Q: How does a small helical binder grip a site where a helix runs into a loop, mixing greasy side chains that need covering with backbone groups that need hydrogen-bond partners? The target is an exonuclease domain-containing protein.

Target sequence: MLPILLDIEASGFGRGSYPIEVGLARADGSTCAFLIQPLEEWTHWDPKAELLHGISRGRLHREGHPVIEVARWLNDELASAGIAYSDSWGYDNTWLSLLFHHAGMLPRFRLEALRRLLDESQLERWGAMKETIIRERGIQRHRAGEDARLLQLTYQRTRDAAGLA

Starting minibinder: SKKESERFEKLLKQLAEQLREAAKFGEVYAAQNFLENFLAPRLSISQLKKAIKVFKEVKAKWGGEAARLLQQIIEAFEEVLKEKQQ

Predicted starting complex, target first:
Amino acid sequence: MLPILLDIEASGFGRGSYPIEVGLARADGSTCAFLIQPLEEWTHWDPKAELLHGISRGRLHREGHPVIEVARWLNDELASAGIAYSDSWGYDNTWLSLLFHHAGMLPRFRLEALRRLLDESQLERWGAMKETIIRERGIQRHRAGEDARLLQLTYQRTRDAAGLA
Amino acid sequence: SKKESERFEKLLKQLAEQLREAAKFGEVYAAQNFLENFLAPRLSISQLKKAIKVFKEVKAKWGGEAARLLQQIIEAFEEVLKEKQQ
């Protein structure tokens, strides 16, 4: 069974940053992601981050989902397993908590660092495998759903290869 | 503002009810961690005092495991308040 991966794109790094997209790679390998409509008080914006993810603030206002809908969706998806994993745990946990705070909801799952699932063999092969998967699948980087799936695939393939060395 | 204070109080009551619901299904870890480690440290002294007051009022109407859990939250909020007042 694959670990459930959660990835978050944000307005940038640092004080005042907020989530703009959240994505899941489910245990069955399917993905889903939602853009998040910024709240009026969410004013932080890093142009360097925008260059990476390609999502304008205007697009977020037009196409983003309300924070309460996204938080409810996350709870509906994740309450049964009670856990999801992320690559950048510290940042993702803070952005996730901010989302739930503004949604007025308590999370029904915890976020854990993906690195805690990796053994030394997987860590050694991680970068090369990740690059291979990006090329093979033509992954659009810096989008939450695709990045979550990339991490999940990298976990799976580095785990499966460990028994062959 | 008065409207902001009323909204905050409504939020606190909402969160307390969600904590009670989580307790019924044994799903309390994430909720408790959020309240204690994310929310409490980010509240002002005024907000912490209000939150403690509201949670005590709500707890007084509860019993059993839900009341015990909310008491743990109250104690965590009181500890954060004490730290901020230093």

A: It has to keep water off the former without stranding the latter. All the structures and binding effects discussed here are computed, not measured. Each mutant is compared with the baseline, the best design up to that point.

Q: The binder's Gln18 hydrogen-bonds to the backbone of target Gly104 and Leu106, and its Phe34 rests against target Ser97, Phe100, His101, Leu106 and Pro107. Would Q18V/F34W make a stronger or weaker binder?

A: Weaker, by prediction, with no reliable pose to inspect. Valine cannot make those hydrogen bonds and tryptophan may crowd its neighbours, so either mutation could be responsible.

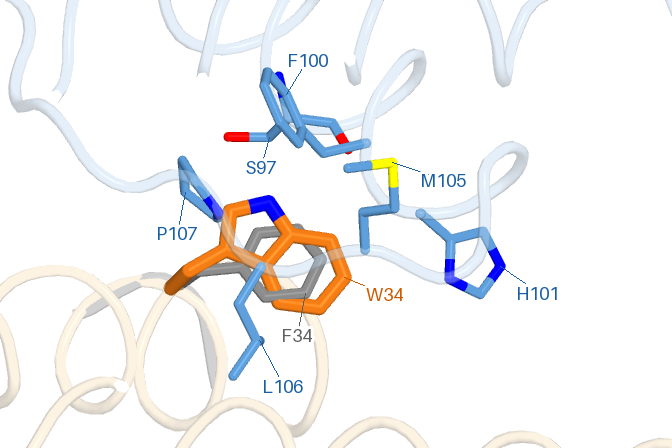
F34W overlaid on the baseline pose, with the old side chain gray, the new one orange and target residues, including Phe100, His101 and Pro107, blue. The close-ups each come from a single predicted structure, whose polar contacts are dashed; the discussion ignores those that don't recur across predictions.

Q: Binder Ala31, in helix 2, touches target Leu106. If the binder carried A31V, would binding get stronger?

A: No, it is predicted to weaken. The binder's placement is uncertain, but a branched side chain may need more room than the target loop leaves.

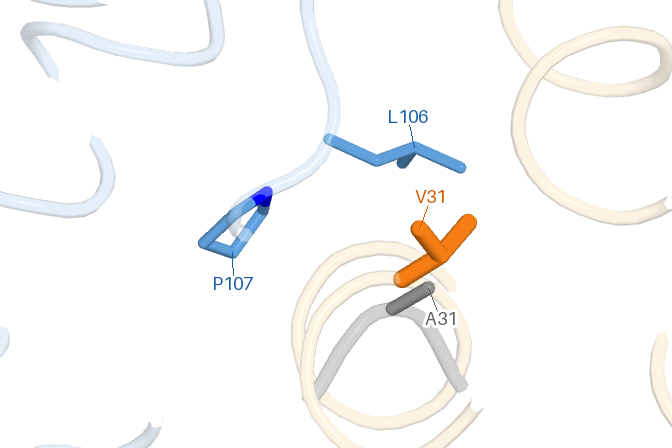
A31V overlaid on the baseline pose beside target Leu106 and Pro107.

Q: A31L/F38R changes that alanine along with binder Phe38, which lies on Ser97, Leu98 and His101 of the target helix. What does it do to affinity?

A: It reduces predicted affinity, and no dependable complex emerges. Leucine may be too large, while arginine puts a charge where a nonpolar ring was. The pair does not separate these effects.

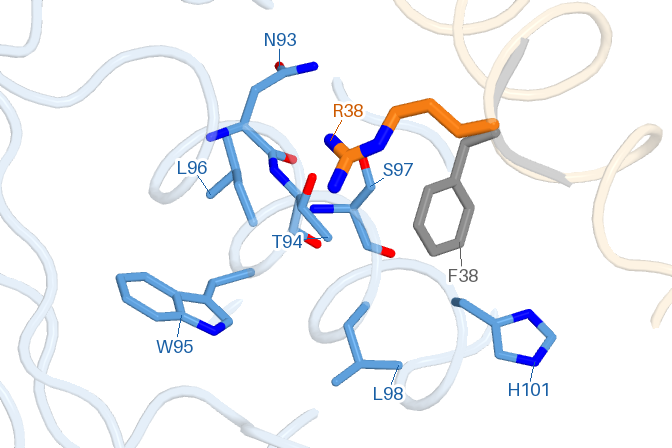
F38R overlaid on the baseline pose near target Ser97, Leu98 and His101.

Q: Binder Leu35, also in helix 2, is another neighbour of target Leu106. How do you rate L35F?

A: Neutral, most likely, going by the prediction. Phe35 still meets Leu106, though binder Ala31 loses its contact with that residue. The ring finds no new partner, and the baseline keeps leucine.

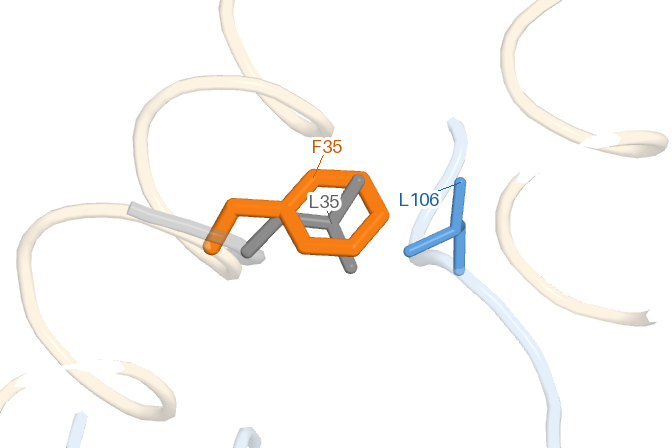
L35F beside target Leu106.

Q: In helix 1, binder Leu11 sits against target Gly104. What would you expect from L11F?

A: Expect much stronger binding. Phe11 keeps the Gly104 contact and also reaches target His101, so the broad ring probably covers more of the junction between helix and loop. This mutant becomes the baseline.

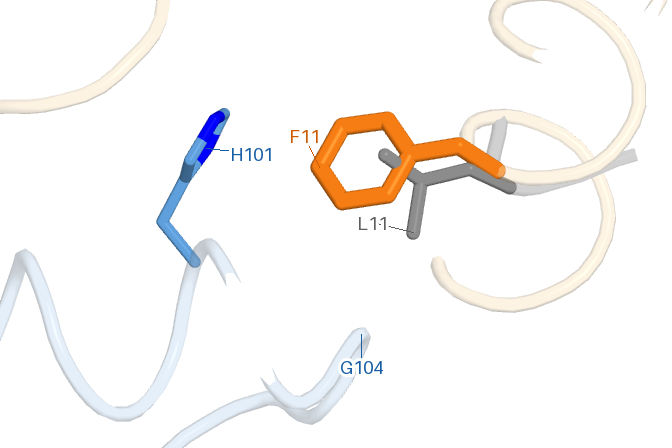
L11F with target His101 and Gly104.

Q: Besides bonding to the loop backbone, binder Gln18 lies along target Met105 and Leu106. Would Q18L give a stronger or weaker binder?

A: A much weaker one in the prediction, without a trustworthy pose. Leucine is about the same size but has no side-chain amide, which suggests that the hydrogen bonds matter.

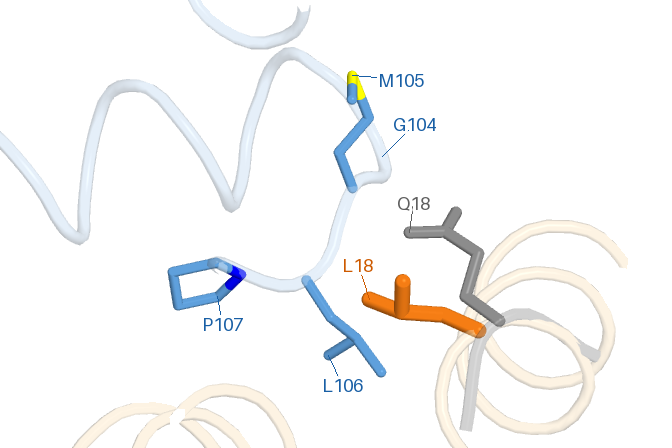
Q18L overlaid on the baseline pose by target Gly104, Met105 and Leu106.

Q: Binder Ala30, early in helix 2, contacts target Pro107 and Phe109. Would A30G strengthen binding?

A: Yes, the computed gain is large, and A30G joins L11F in the baseline. Gly30 only grazes target Pro107, Phe109 and Arg110, but binder Ala31 gains a backbone-to-backbone hydrogen bond with Pro107, and binder Asn33 bonds to target Asn93. Glycine usually costs helix stability, but here losing the methyl may let the helix settle closer.

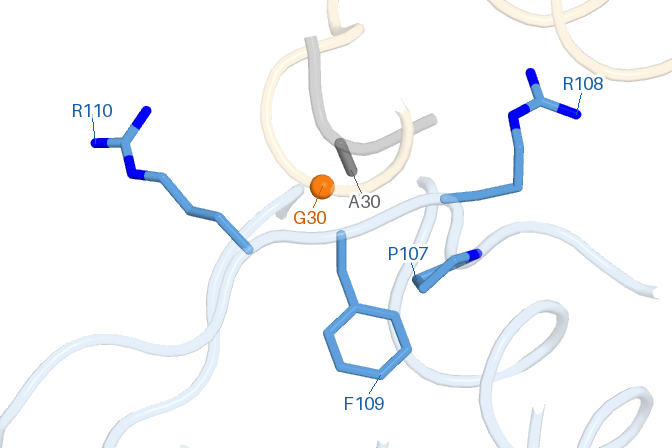
A30G with target Pro107, Arg108, Phe109 and Arg110.

Q: What does Q18L/F38V do to affinity, changing both the glutamine on the target loop and the ring on the target helix?

A: It sharply reduces predicted affinity and leaves the binding geometry unresolved. Q18L is already costly alone on the previous baseline, so valine's share is unknown.

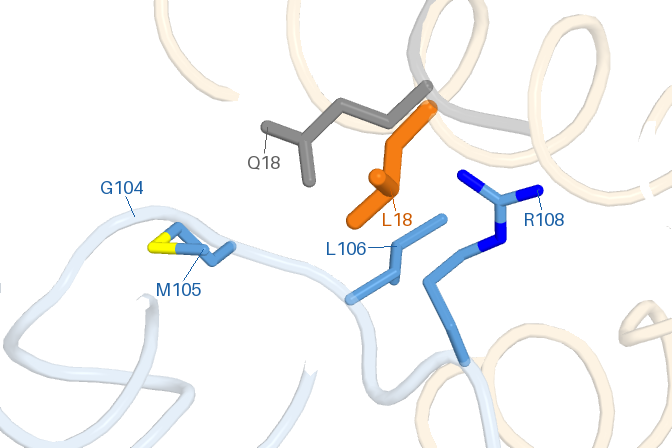
Q18L overlaid on the baseline pose near target Gly104, Met105, Leu106 and Arg108.

Q: Binder Tyr29 leans on Arg110 in a target strand, while Phe38 covers target Ser97, Leu98 and His101. How do you rate Y29W/F38N?

A: Very harmful, the prediction says, and it offers no firm pose. Small, polar asparagine seems a poor substitute for the ring, but the tryptophan may contribute too.

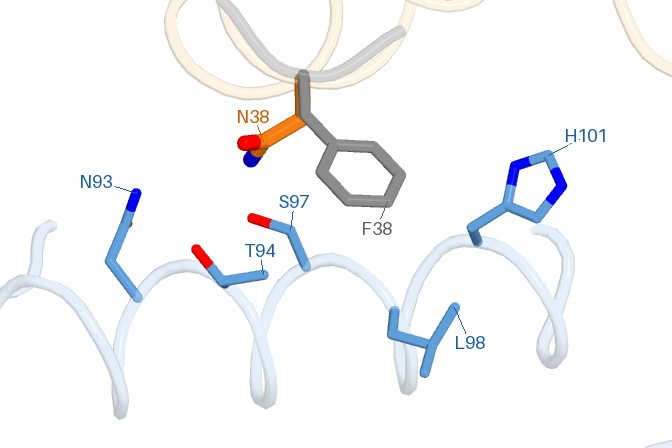
F38N, from Y29W/F38N, overlaid on the baseline pose by target Ser97, Leu98 and His101.

Q: G30W/F38N pairs the same Phe38 replacement with a change at the glycine that skims target Pro107, Phe109 and Arg110. What would you expect?

A: Expect far weaker binding. The new contacts cannot be read reliably. Tryptophan could block the close approach that glycine seems to allow, though its effect is entangled with that of F38N.

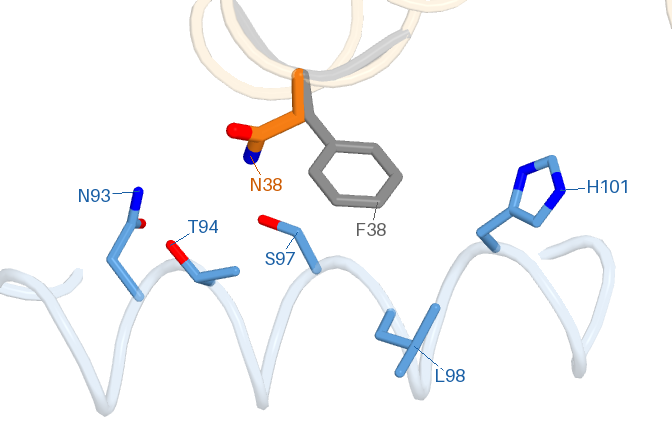
F38N, from G30W/F38N, overlaid on the baseline pose by target Ser97, Leu98 and His101.

Q: Binder Leu15, in helix 1, nestles against target Met105 and Leu106. Is the L15W mutant stronger or weaker?

A: Much weaker, as modelled, with no settled position on the target. The indole is probably too bulky for a spot where several binder side chains converge on Leu106.

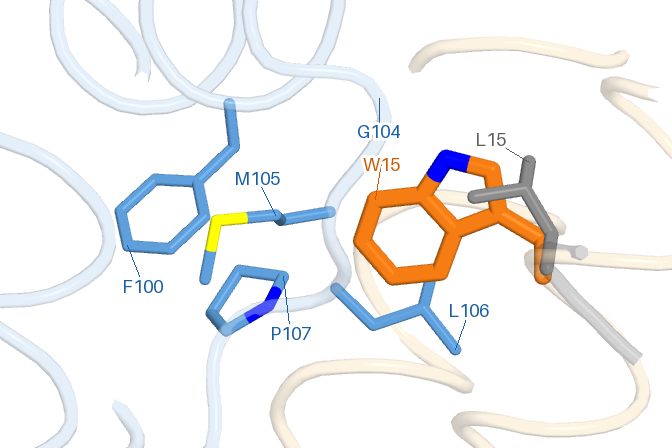
L15W overlaid on the baseline pose near target Met105, Leu106 and Pro107.

Q: Binder Ala31 now touches target Leu106 and shares a backbone hydrogen bond with Pro107. Would binding get stronger with A31M?

A: No, it is predicted to weaken greatly, and the pose is doubtful. Valine, leucine in a double mutant and now flexible methionine all fare poorly here, which points to a lack of space.

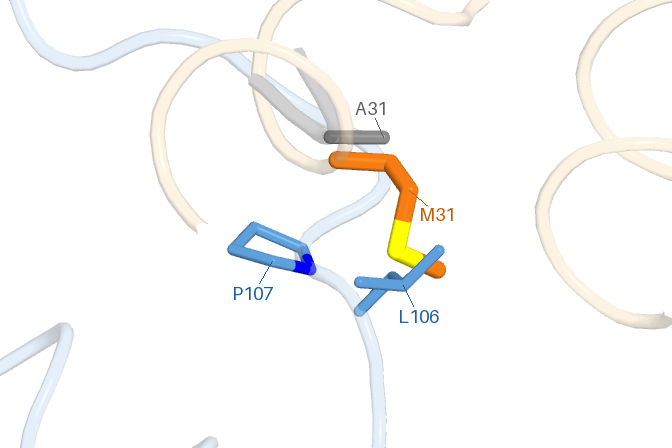
A31M overlaid on the baseline pose beside target Leu106 and Pro107.

Q: What does F38Q alone do to affinity, replacing the ring over target Ser97, Leu98 and His101?

A: It cuts predicted affinity steeply. No convincing pose results, but this mutation isolates position 38. A flexible amide probably cannot replace the ring's flat, nonpolar face, which also fits the double mutants carrying arginine, valine or asparagine there.

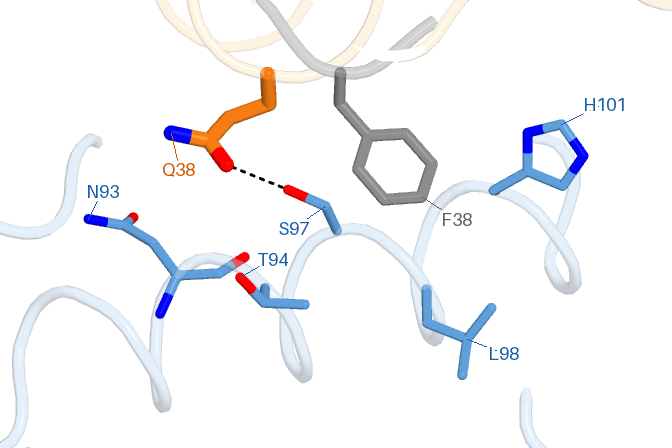
F38Q with target Ser97, Leu98 and His101.

Q: Glu27, in the binder's loop, forms a salt bridge with target Arg108 in the starting design but only brushes it in the baseline. Binder Phe34 contacts target Ser97, Phe100, His101, Leu106 and Pro107. How do you rate E27Q/F34Y?

A: Beneficial, by prediction, and both mutations enter the baseline. Gln27 lies against target Arg108 and hydrogen-bonds to it and to the backbone of target Ala79. Tyr34 gives up the Phe100 contact, keeps the others and adds a hydrogen bond to His101, while binder Leu15 loses touch with target Met105. The new polar links plausibly outweigh those losses, but neither mutation can be credited alone.

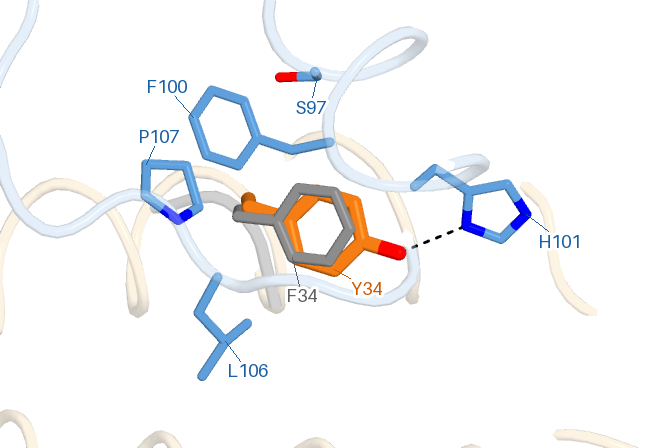
F34Y among target Ser97, Phe100, His101, Leu106 and Pro107.

Q: So binder Tyr34 spans from Ser97 and His101 on the target helix to Leu106 and Pro107 on the loop. What would you expect from Y34N?

A: Expect much weaker binding. Asn34 retains only the loop contacts. Binder Ala22 also parts from target Arg108, and binder Asn33 loses its bond to target Asn93. Binder Gln14 and Leu15 regain contacts with target Gly104 and Met105 respectively, but these apparently cannot make up for a ring that bridges helix and loop.

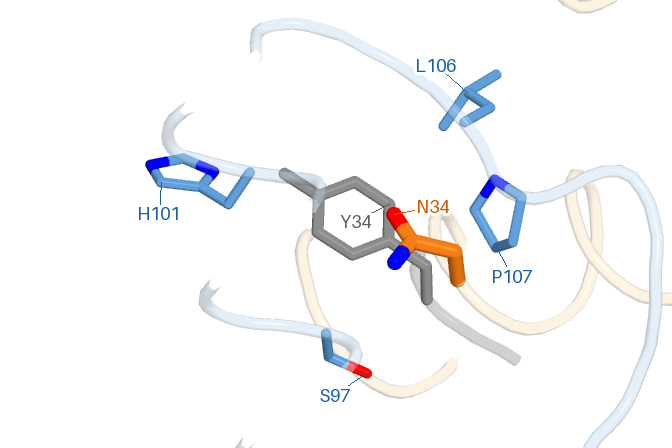
Y34N with target Ser97, His101, Leu106 and Pro107.

Q: Binder Gln18 still bonds to the backbone of target Gly104 and Leu106. On this baseline, would Q18L be stronger or weaker?

A: Again the predicted binding is far weaker, this time with a readable pose. Leu18 stays against target Met105 and Leu106, but the hydrogen bonds vanish. Binder Ala31 and Tyr34 lose their links to target Pro107, as does binder Ala22 to target Arg108. The amide seems to hold the binder in register with the loop.

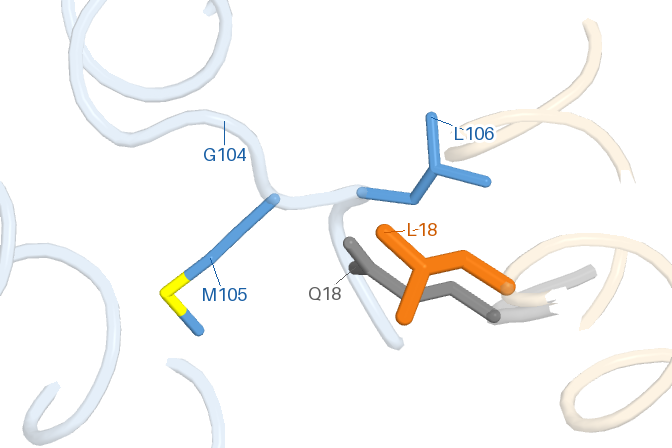
Q18L with target Gly104, Met105 and Leu106.

Q: If Q18F put a ring in place of that same backbone-bonding glutamine, would binding get stronger?

A: No, the computed binding is far weaker. Phe18 touches target Met105 and Leu106 without hydrogen-bonding. Binder Gln14 picks up a bond to the target's Gly104 backbone, and binder Ala22 loses target Arg108. As with leucine, nonpolar contact appears to be no substitute for the amide.

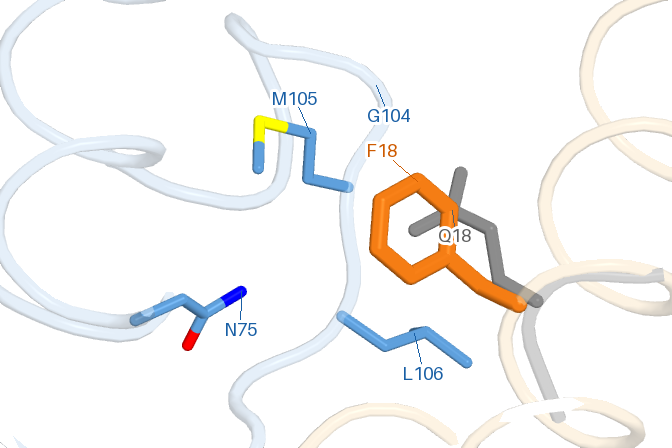
Q18F with target Asn75, Gly104, Met105 and Leu106.

Q: Which design comes out best overall?

A: The one carrying L11F/E27Q/A30G/F34Y. It is predicted to bind far better than the start, and its interface is modelled with confidence.

Its sequence: SKKESERFEKFLKQLAEQLREAAKFGQVYGAQNYLENFLAPRLSISQLKKAIKVFKEVKAKWGGEAARLLQQIIEAFEEVLKEKQQ

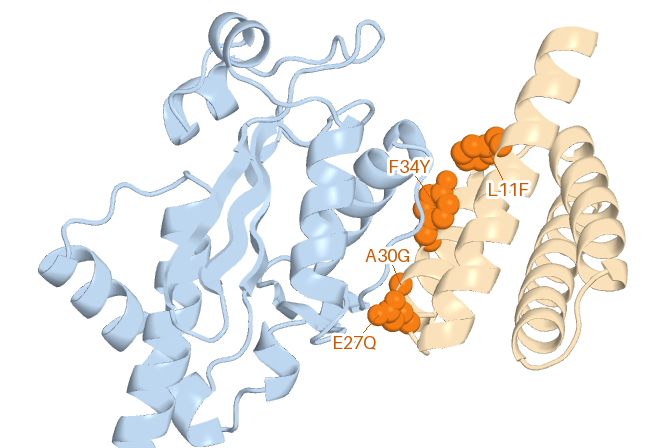
The final complex, with the target pale blue, the binder pale orange and the side chains changed by L11F/E27Q/A30G/F34Y as orange spheres.

Q: What does this target want from a binder?

A: The predictions favor a snug nonpolar collar around target Leu106, supplied by binder Leu15, Leu19, Ala31 and Leu35, though phenylalanine does about as well at 35. They also favor aromatic rings at binder positions 11, 34 and 38, all meeting target His101.

Among polar partners, the best supported is binder Gln18, whose amide pairs with the target loop's backbone. Glycine at 30 appears to let binder Ala31 and Asn33 form their own hydrogen bonds. Binder Gln27 and Tyr34 add more, though they are favored only as a pair.

The predictions argue against nonpolar replacements for Gln18, side chains larger than alanine at 31, tryptophan at 15, and trading the ring at 34 or 38 for a smaller polar group.